Nanobody replacements against a Gracilibacillus KTSC domain

A tryptophan on a short helix was the most distinctive residue of the site on this target, a KTSC domain-containing protein from Gracilibacillus. Nearby lay a second helix bearing hydrophobic side chains and glutamates, and a strand close to the N-terminus.

Target sequence, possibly one domain of the protein: MMKTTTFNRQLWELNSFDSISYDKEKKLLCIYFFNGITLEFHSISEEIIFQFILETNKEGFIEERLKTTFPFHEVTCPSSVHLNM

Starting nanobody: EVQLVESGGGTVQPGGSLRLSCEVSGTITDEDLLGWDRQAPGKQRELVATIANFGFTFYADSVKGRFAISRDKDKNTVYLEMNNLKPEDTAVYYCDVIRFSRRTKKFETSWGQGTQVTVSS

Here is the predicted structure of the unmutated complex.
């Protein structure tokens, strides 16, 4: 089941995102950037999510650990289409 | 300041079950993590389970599938349901709060006094 959280921007000094979703069965992490882009990371274990939650430099973790270690896709939200209607 | 009081420990046979409770007093924020650590004689304290406000749960591999963490926000209480207990689960179990401090730029952990769990054949 996908679970979503929003981090405290001031506490973590975030400039590019503040929300993520994680599905532990699918090992899927979504990061929702303020510019409208979503990154979908695959093969993300619960241990990696736990490390991310505790990471003091979360934007650095995304660029230096997640993007370099795990497969990911860039997704742009469609404005109005629901394919499974 | 947060105060943590554990209860529910005891002695059980292998394969048995226990439910630990932790009453939390004081202010807890959405960024705080609540959980359980344990320390067996002669070993280092280890993380057992963690629960966050957004429903994320994390378990040590040694307890995954056997233990379940949950929280009752109305009672400000955290639970650890322990099933299929093994002798290696024998330890003092501590409720904990993990909190990021902007002053120190570090995560800081507070523990309760602990409750003994003994699994003996």
């Amino acid at each position: 089941m996908m679970k979503t959280t929003t981090f405290n921007r001031q506490l973590w000094e975030l400039n590019s995102f503040d929300s993520i979703s994680y599905d532990k069965e699918k090992k899927l992490l979504c990061i929702y950037f303020f510019n409208g882009i979503t990154l979908e990371f695959h093969s993300i274990s619960e241990e990696i999510i736990f490390q991310f939650i505790l990471e003091t430099n979360k934007e650095g973790f995304i660029e230096e650990r997640l993007k370099t270690t795990f497969p990911f896709h860039e997704v742009t939200c469609p404005s109005s289409v629901h394919l499974n209607m | 300041e947060v105060q943590l009081v554990e209860s529910g420990g005891g002695t059980v046979q292998p394969g048995g079950s226990l439910r630990l409770s932790c009453e939390v007093s004081g202010t807890i924020t959405d960024e705080d993590l609540l959980g359980w650590d344990r320390q067996a004689p002669g070993k280092q304290r280890e993380l057992v389970a963690t629960i966050a406000n957004f429903g994320f749960t994390f378990y040590a591999d040694s307890v995954k599938g056997r233990f379940a963490i949950s929280r009752d926000k109305d009672k400000n209480t955290v639970y650890l349901e322990m099933n299929n207990l093994k002798p290696e689960d024998t330890a003092v179990y501590y409720c904990d709060v993990i909190r990021f401090s902007r002053r120190t730029k570090k995560f800081e952990t507070s523990w309760g006094q602990g409750t003994q769990v003994t699994v003996s054949s």

All structures and binding outcomes here were computed, and none was measured. Numbering runs sequentially along each chain, without an antibody scheme. Replaced residues belong to the binder, and the residues they touch to the target. The starting nanobody served as the first lead.

Round 1. F58I+I98Q+F107L altered Phe58 in CDR2, which lay against the target's Glu46, Glu47 and Phe50, and two CDR3 residues: Ile98, without steady contact, and Phe107, on Trp12 and Leu54. In predicted binding, this was a step backward from the current lead. No reliable pose emerged. Smaller or more polar side chains may have weakened the packing, but the three effects could not be separated.

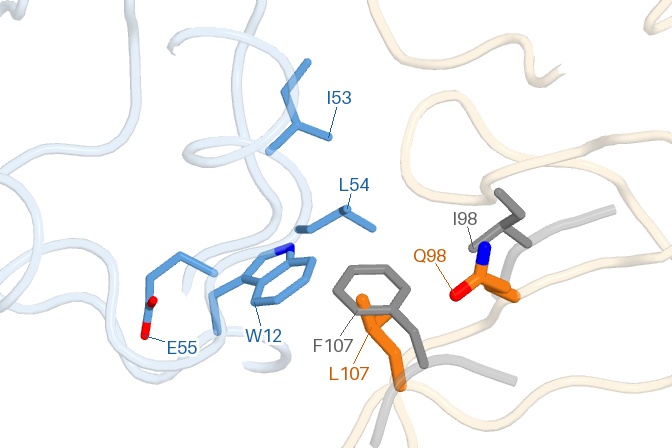
F107L and I98Q near target Trp12, Ile53, Leu54 and Glu55, with old side chains gray, new ones orange and target residues blue. Only one of the repeated predictions is pictured each time, with dashes for its possible hydrogen bonds; only those that persist from model to model count as bonds in the text.

Round 2. F56E put a carboxylate in place of the CDR2 ring that covered the target's Ile49, Phe50 and Ile53. The target was predicted to find this a looser partner. The complex could not be modelled with confidence, probably because a charge is costly to bury against a hydrophobic helix face.

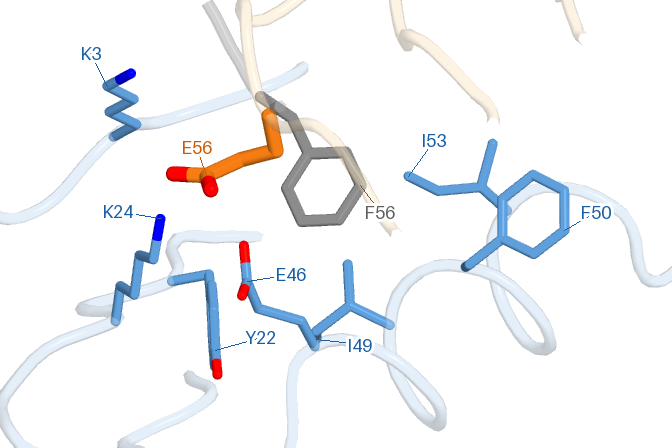
F56E with target Ile49, Phe50, Ile53 and their neighbours.

Round 3. E31S+L33Y+F56L changed Phe56 and two CDR1 residues. Glu31 had hydrogen-bonded to the target's Trp12 and Asn8 backbone, while Leu33 touched Ile53 and Leu54. The set was flagged as probably looser than the current lead in the prediction. Its placement was uncertain. Serine may have been too short for those bonds, or tyrosine too bulky, though neither was tested alone.

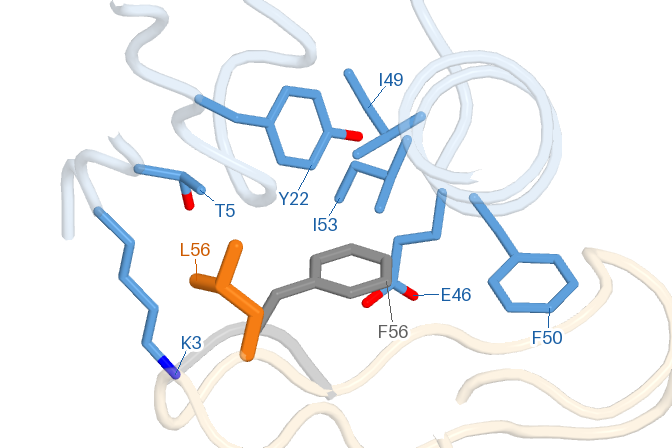
F56L beside target Tyr22, Ile49, Phe50 and Ile53.

Round 4. R102T shortened a CDR3 arginine that bonded to the backbone of target Gln10 and Leu11 and formed a salt bridge with Glu13. With it in place, predicted binding was about the same, and the lead was kept. Threonine only grazed Leu11, while binder Glu31 gained packing on Trp12 and Leu33 on Phe50. The arginine's polar contacts seemed dispensable, perhaps because water competes for them.

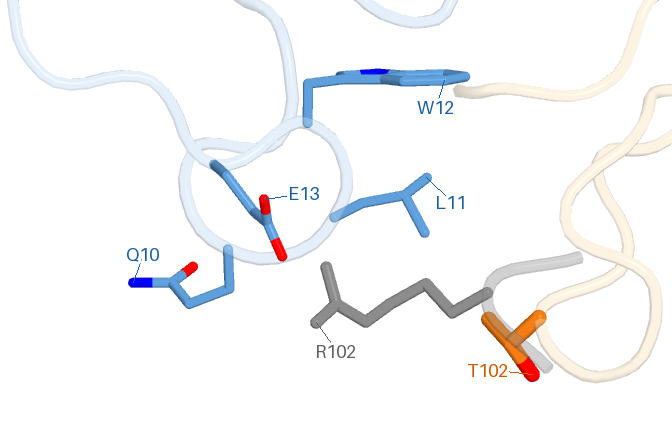
R102T with target Gln10, Leu11, Trp12 and Glu13.

Round 5. F58V removed the ring lying on the target's Glu46, Glu47 and Phe50. Computed against the current lead, the outcome was negative for binding. No dependable pose remained. Valine presumably lacked the reach to cover Phe50 and the glutamates' aliphatic stems.

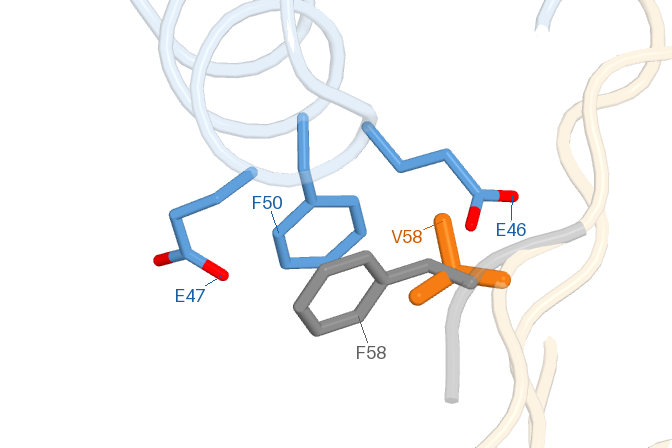
F58V facing target Glu46, Glu47 and Phe50.

Round 6. F100Y added a hydroxyl to the CDR3 ring resting on the target's Leu11, Trp12 and Thr56. For predicted binding it was an improvement, and it became the current lead. Tyrosine kept the same partners, binder Leu33 gained Phe50, and Arg102 lost its salt bridge. A hydroxyl may suit this partly polar spot, but no new hydrogen bond appeared to explain the gain.

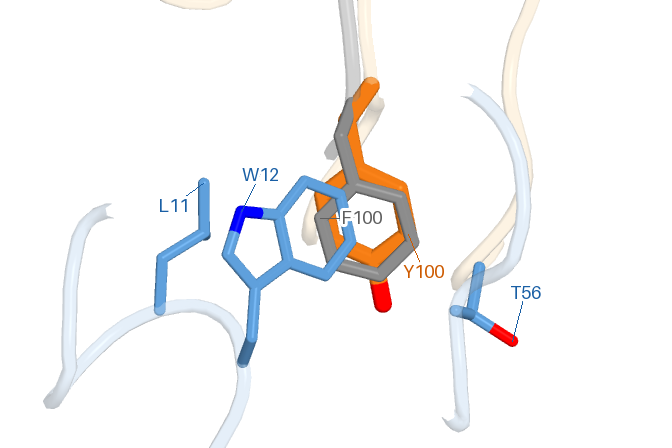
F100Y against target Leu11, Trp12 and Thr56.

Round 7. F54H+F58D+Y100F reversed that replacement and changed two CDR2 rings: Phe54, on the target's Lys3, Thr5 and Ile53, and Phe58, on Glu46, Glu47 and Phe50. The modelled variant was a far looser partner. It found no convincing pose. Besides forfeiting the tyrosine's benefit, it put an aspartate where target glutamates could repel it.

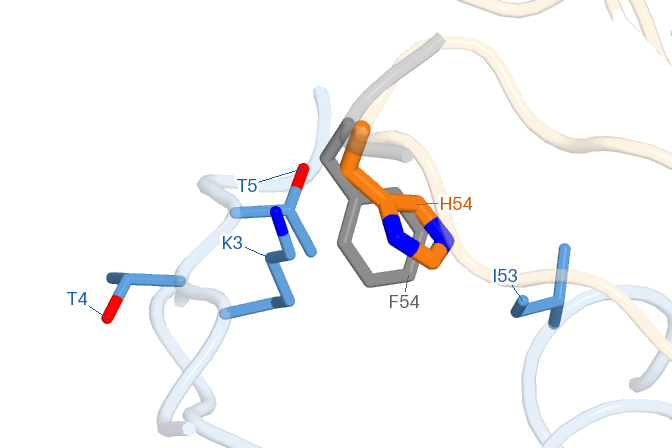
F54H near target Lys3, Thr4, Thr5 and Ile53, with the variant laid onto the earlier design's pose.

Round 8. F58P put proline at the position covering target Phe50 and the glutamates. The prediction flagged it as much looser than the current lead. The binder could not be placed reliably. Like valine, proline gave up the ring, and it may also have distorted the backbone.

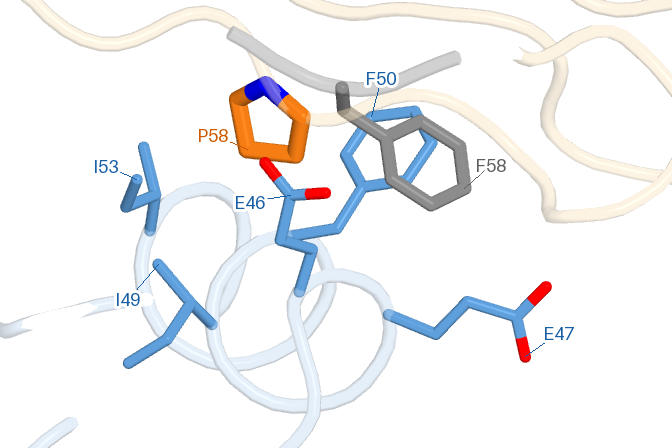
F58P with target Glu46, Glu47, Ile49, Phe50 and Ile53.

Round 9. T50D+F54V+F107W replaced CDR2 Thr50, which touched the target's Phe50, along with Phe54 at the strand and Phe107 on Trp12, Leu54 and Thr56. With these in place, computed binding was far worse. No trustworthy contacts could be read. A buried charge, a lost ring and crowding by tryptophan were all possible causes.

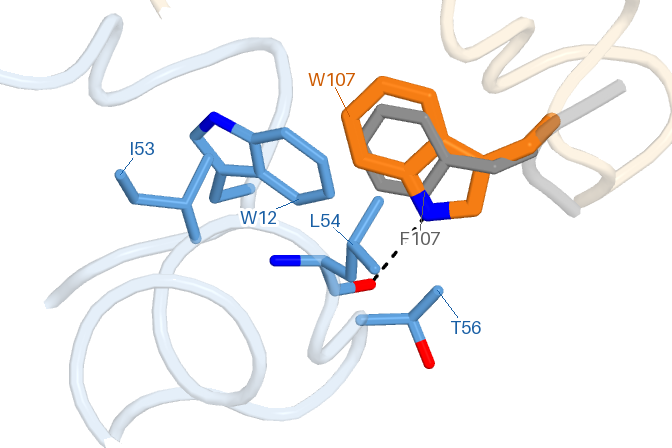
F107W near target Trp12, Ile53, Leu54 and Thr56.

Round 10. F56L, alone this time, replaced a ring that in the current lead spanned the target's Tyr22, Glu46, Ile49, Phe50 and Ile53. The computed outcome was negative for binding. Leucine lost Tyr22 and Ile53. Binder Leu33 also left Ile53 and framework Leu47 left Phe50, although binder Asn53 and Phe54 found new contacts. Taken with round 2, this suggested that the patch needed breadth as well as hydrophobicity.

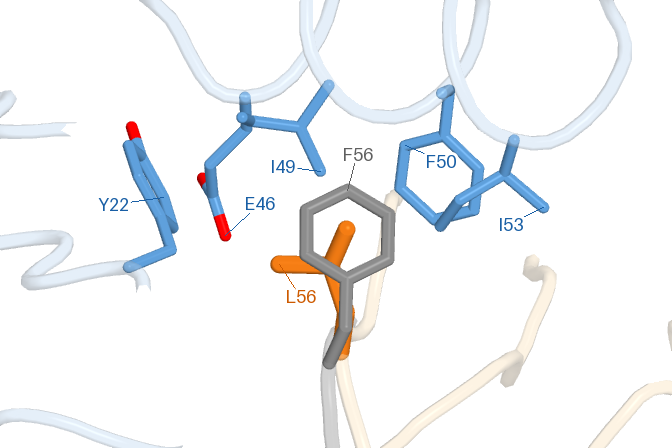
F56L among target Tyr22, Glu46, Ile49, Phe50 and Ile53.

Round 11. F54L exchanged the ring bridging the target's strand, at Lys3 and Thr5, and its helix, at Ile53. In predicted binding, it was a large step backward. No pose was well supported. Leucine is also hydrophobic, so the ring's size or flatness probably mattered.

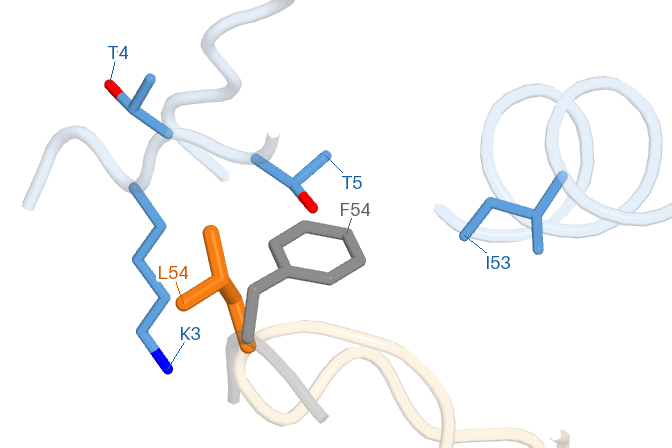
F54L with target Lys3, Thr4, Thr5 and Ile53.

Round 12. F54Y+F56M+K105R changed both of those CDR2 rings and Lys105 in CDR3, which only brushed target Thr56. The target was expected to find this a much looser partner. The binding geometry was unresolved. Methionine may have covered the helix poorly, as leucine had, but its share of the loss was unknown.

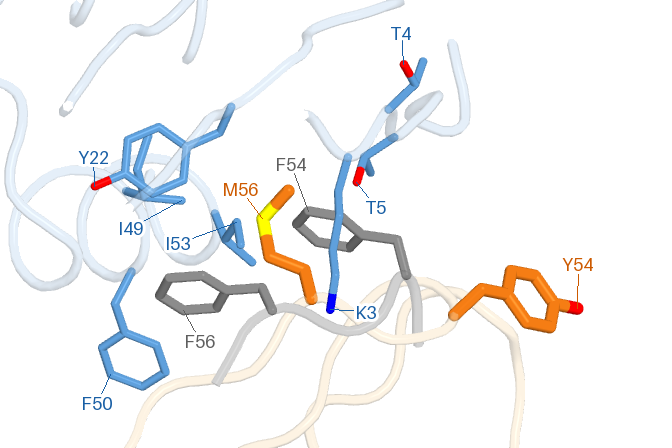
F56M and F54Y near target Lys3, Thr5, Tyr22, Phe50 and Ile53.

Round 13. E31D+R103E+F107L shortened the acid bonded to target Asn8 and Trp12, reversed the charge of CDR3 Arg103, which had no steady contact, and trimmed the ring on Trp12, Leu54 and Thr56. The set was flagged as far tighter in the prediction and became the current lead. Asp31 kept both hydrogen bonds and added packing on Trp12. Glu103 made no lasting contact, and Leu107 touched only Leu54. Binder Ile98 now reached Leu54, and Arg102 engaged Gln10. The shorter acid may have let CDR1 sit closer, though no single replacement could be credited.

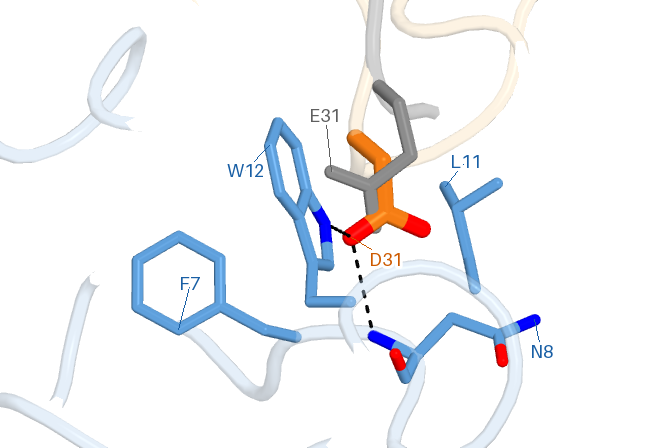
E31D with target Phe7, Asn8, Leu11 and Trp12.

Round 14. F54Y+Y100T+R102N altered Phe54, on the target's Lys3, Thr4, Thr5 and Ile53; Tyr100, on Leu11, Trp12 and Thr56; and Arg102, on Gln10, Leu11 and Glu13. With these in place, predicted binding fell sharply. The model settled on no clear pose. Since Arg102 had tolerated shortening earlier, the lost ring at 100 or the hydroxyl at 54 seemed likelier causes.

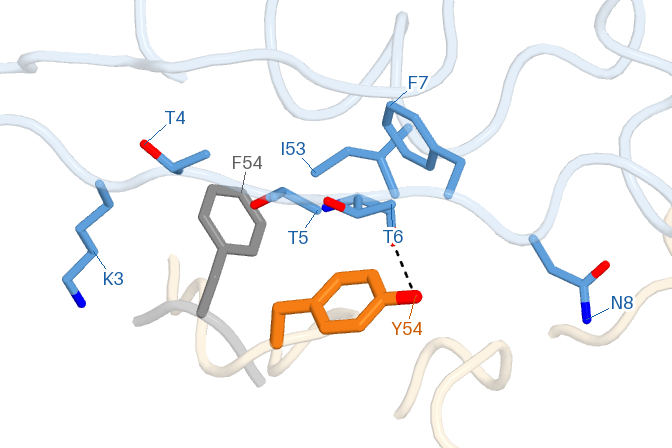
F54Y beside the target stretch from Lys3 to Asn8, and Ile53.

Round 15. G55Y gave a side chain to the CDR2 glycine whose backbone hydrogen-bonded to target Lys3. Against the current lead, the computed outcome was negative for binding. Tyrosine packed along Lys3, Thr4 and Thr5 and bonded to Thr5, but the backbone bond to Lys3 disappeared. Binder Phe54 lost Lys3 and Thr4, and Asp31 its packing on Trp12. The new contacts apparently displaced better ones.

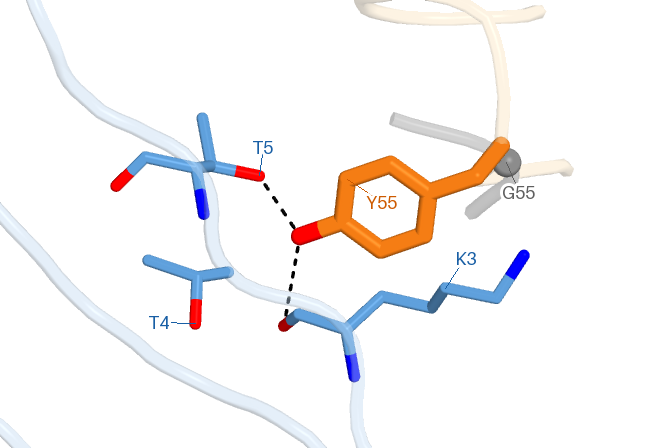
G55Y along target Lys3, Thr4 and Thr5.

Round 16. D31H+T50W+F54Q replaced the acid bonded to target Asn8 and Trp12, the threonine on Phe50, and the ring between strand and helix. For predicted binding, this was a major setback. No credible pose was obtained. Disrupted hydrogen bonds, added bulk and lost aromatic packing could each have contributed.

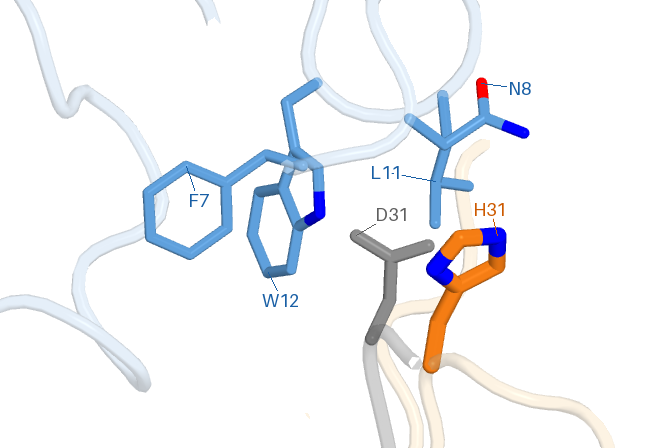
D31H near target Phe7, Asn8, Leu11 and Trp12.

Round 17. L107I moved the branch point of a CDR3 side chain that touched only target Leu54. The target was predicted to find this a tighter partner, and it became the current lead. Isoleucine reached Trp12 and Thr56 as well, as the original phenylalanine had. Its β-branched shape probably fitted that space better than leucine's.

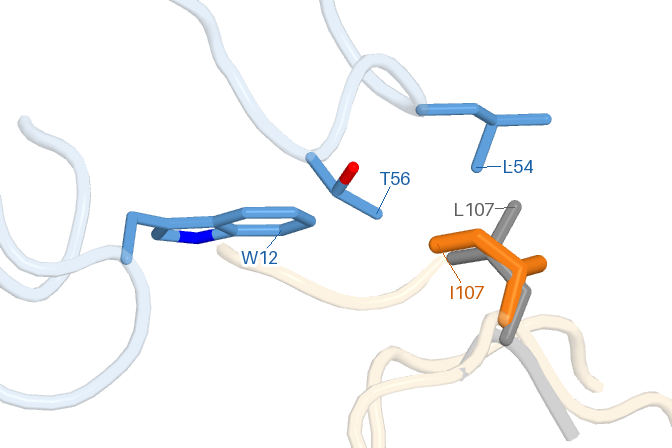
L107I among target Trp12, Leu54 and Thr56.

Round 18. G55K put lysine at the glycine bonded to target Lys3. It was flagged as much looser than the current lead in the prediction. The backbone bond survived, and the lysine and binder Phe56 both packed on Lys3. As with tyrosine, however, Phe54 lost Lys3 and Thr4, and Asp31 its packing on Trp12. Both side chains seemed to unsettle the fit, and like charges may have added to the cost here.

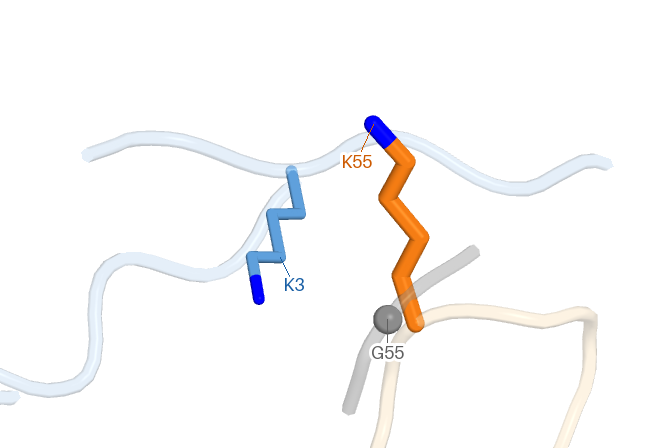
G55K next to target Lys3.

Round 19. F54D+F56V+F58V removed the CDR2 rings that together stretched from the target's strand across Ile53, Ile49 and Phe50 to the glutamates. With these in place, modelled binding was far worse. No pose could be trusted, consistent with the losses seen when each ring was replaced alone.

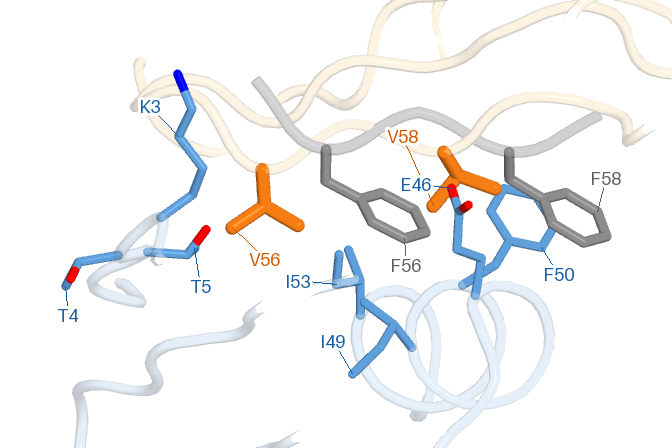
F56V and F58V near target Glu46, Ile49, Phe50 and Ile53.

The best design came from round 17 and carried E31D+F100Y+R103E+F107I. It had a confidently modelled interface and was predicted to bind far better than the start.

Final nanobody: EVQLVESGGGTVQPGGSLRLSCEVSGTITDDDLLGWDRQAPGKQRELVATIANFGFTFYADSVKGRFAISRDKDKNTVYLEMNNLKPEDTAVYYCDVIRYSRETKKIETSWGQGTQVTVSS

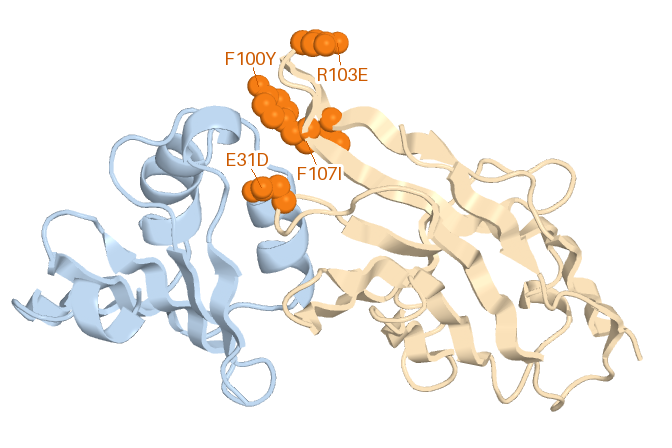
The whole final complex, with the target pale blue, the binder pale orange and side chains that differ from the start as orange spheres.

The predictions favored phenylalanine at binder positions 54, 56 and 58, covering the target's strand and its helix face around Phe50 and Ile53, with glycine at 55. Binder Leu33, Leu47, Thr50 and Ile98 added packing on that helix. Around target Trp12, they favored tyrosine at 100 and isoleucine over leucine at 107. The best design also had a hydrogen-bonding aspartate at 31, though its benefit, like that of Glu103, was never isolated. Arg102's salt bridge appeared optional. The predictions disfavored shrinking the CDR2 rings, placing a charge against the hydrophobic helix face, and adding a side chain at 55, even one that made new contacts.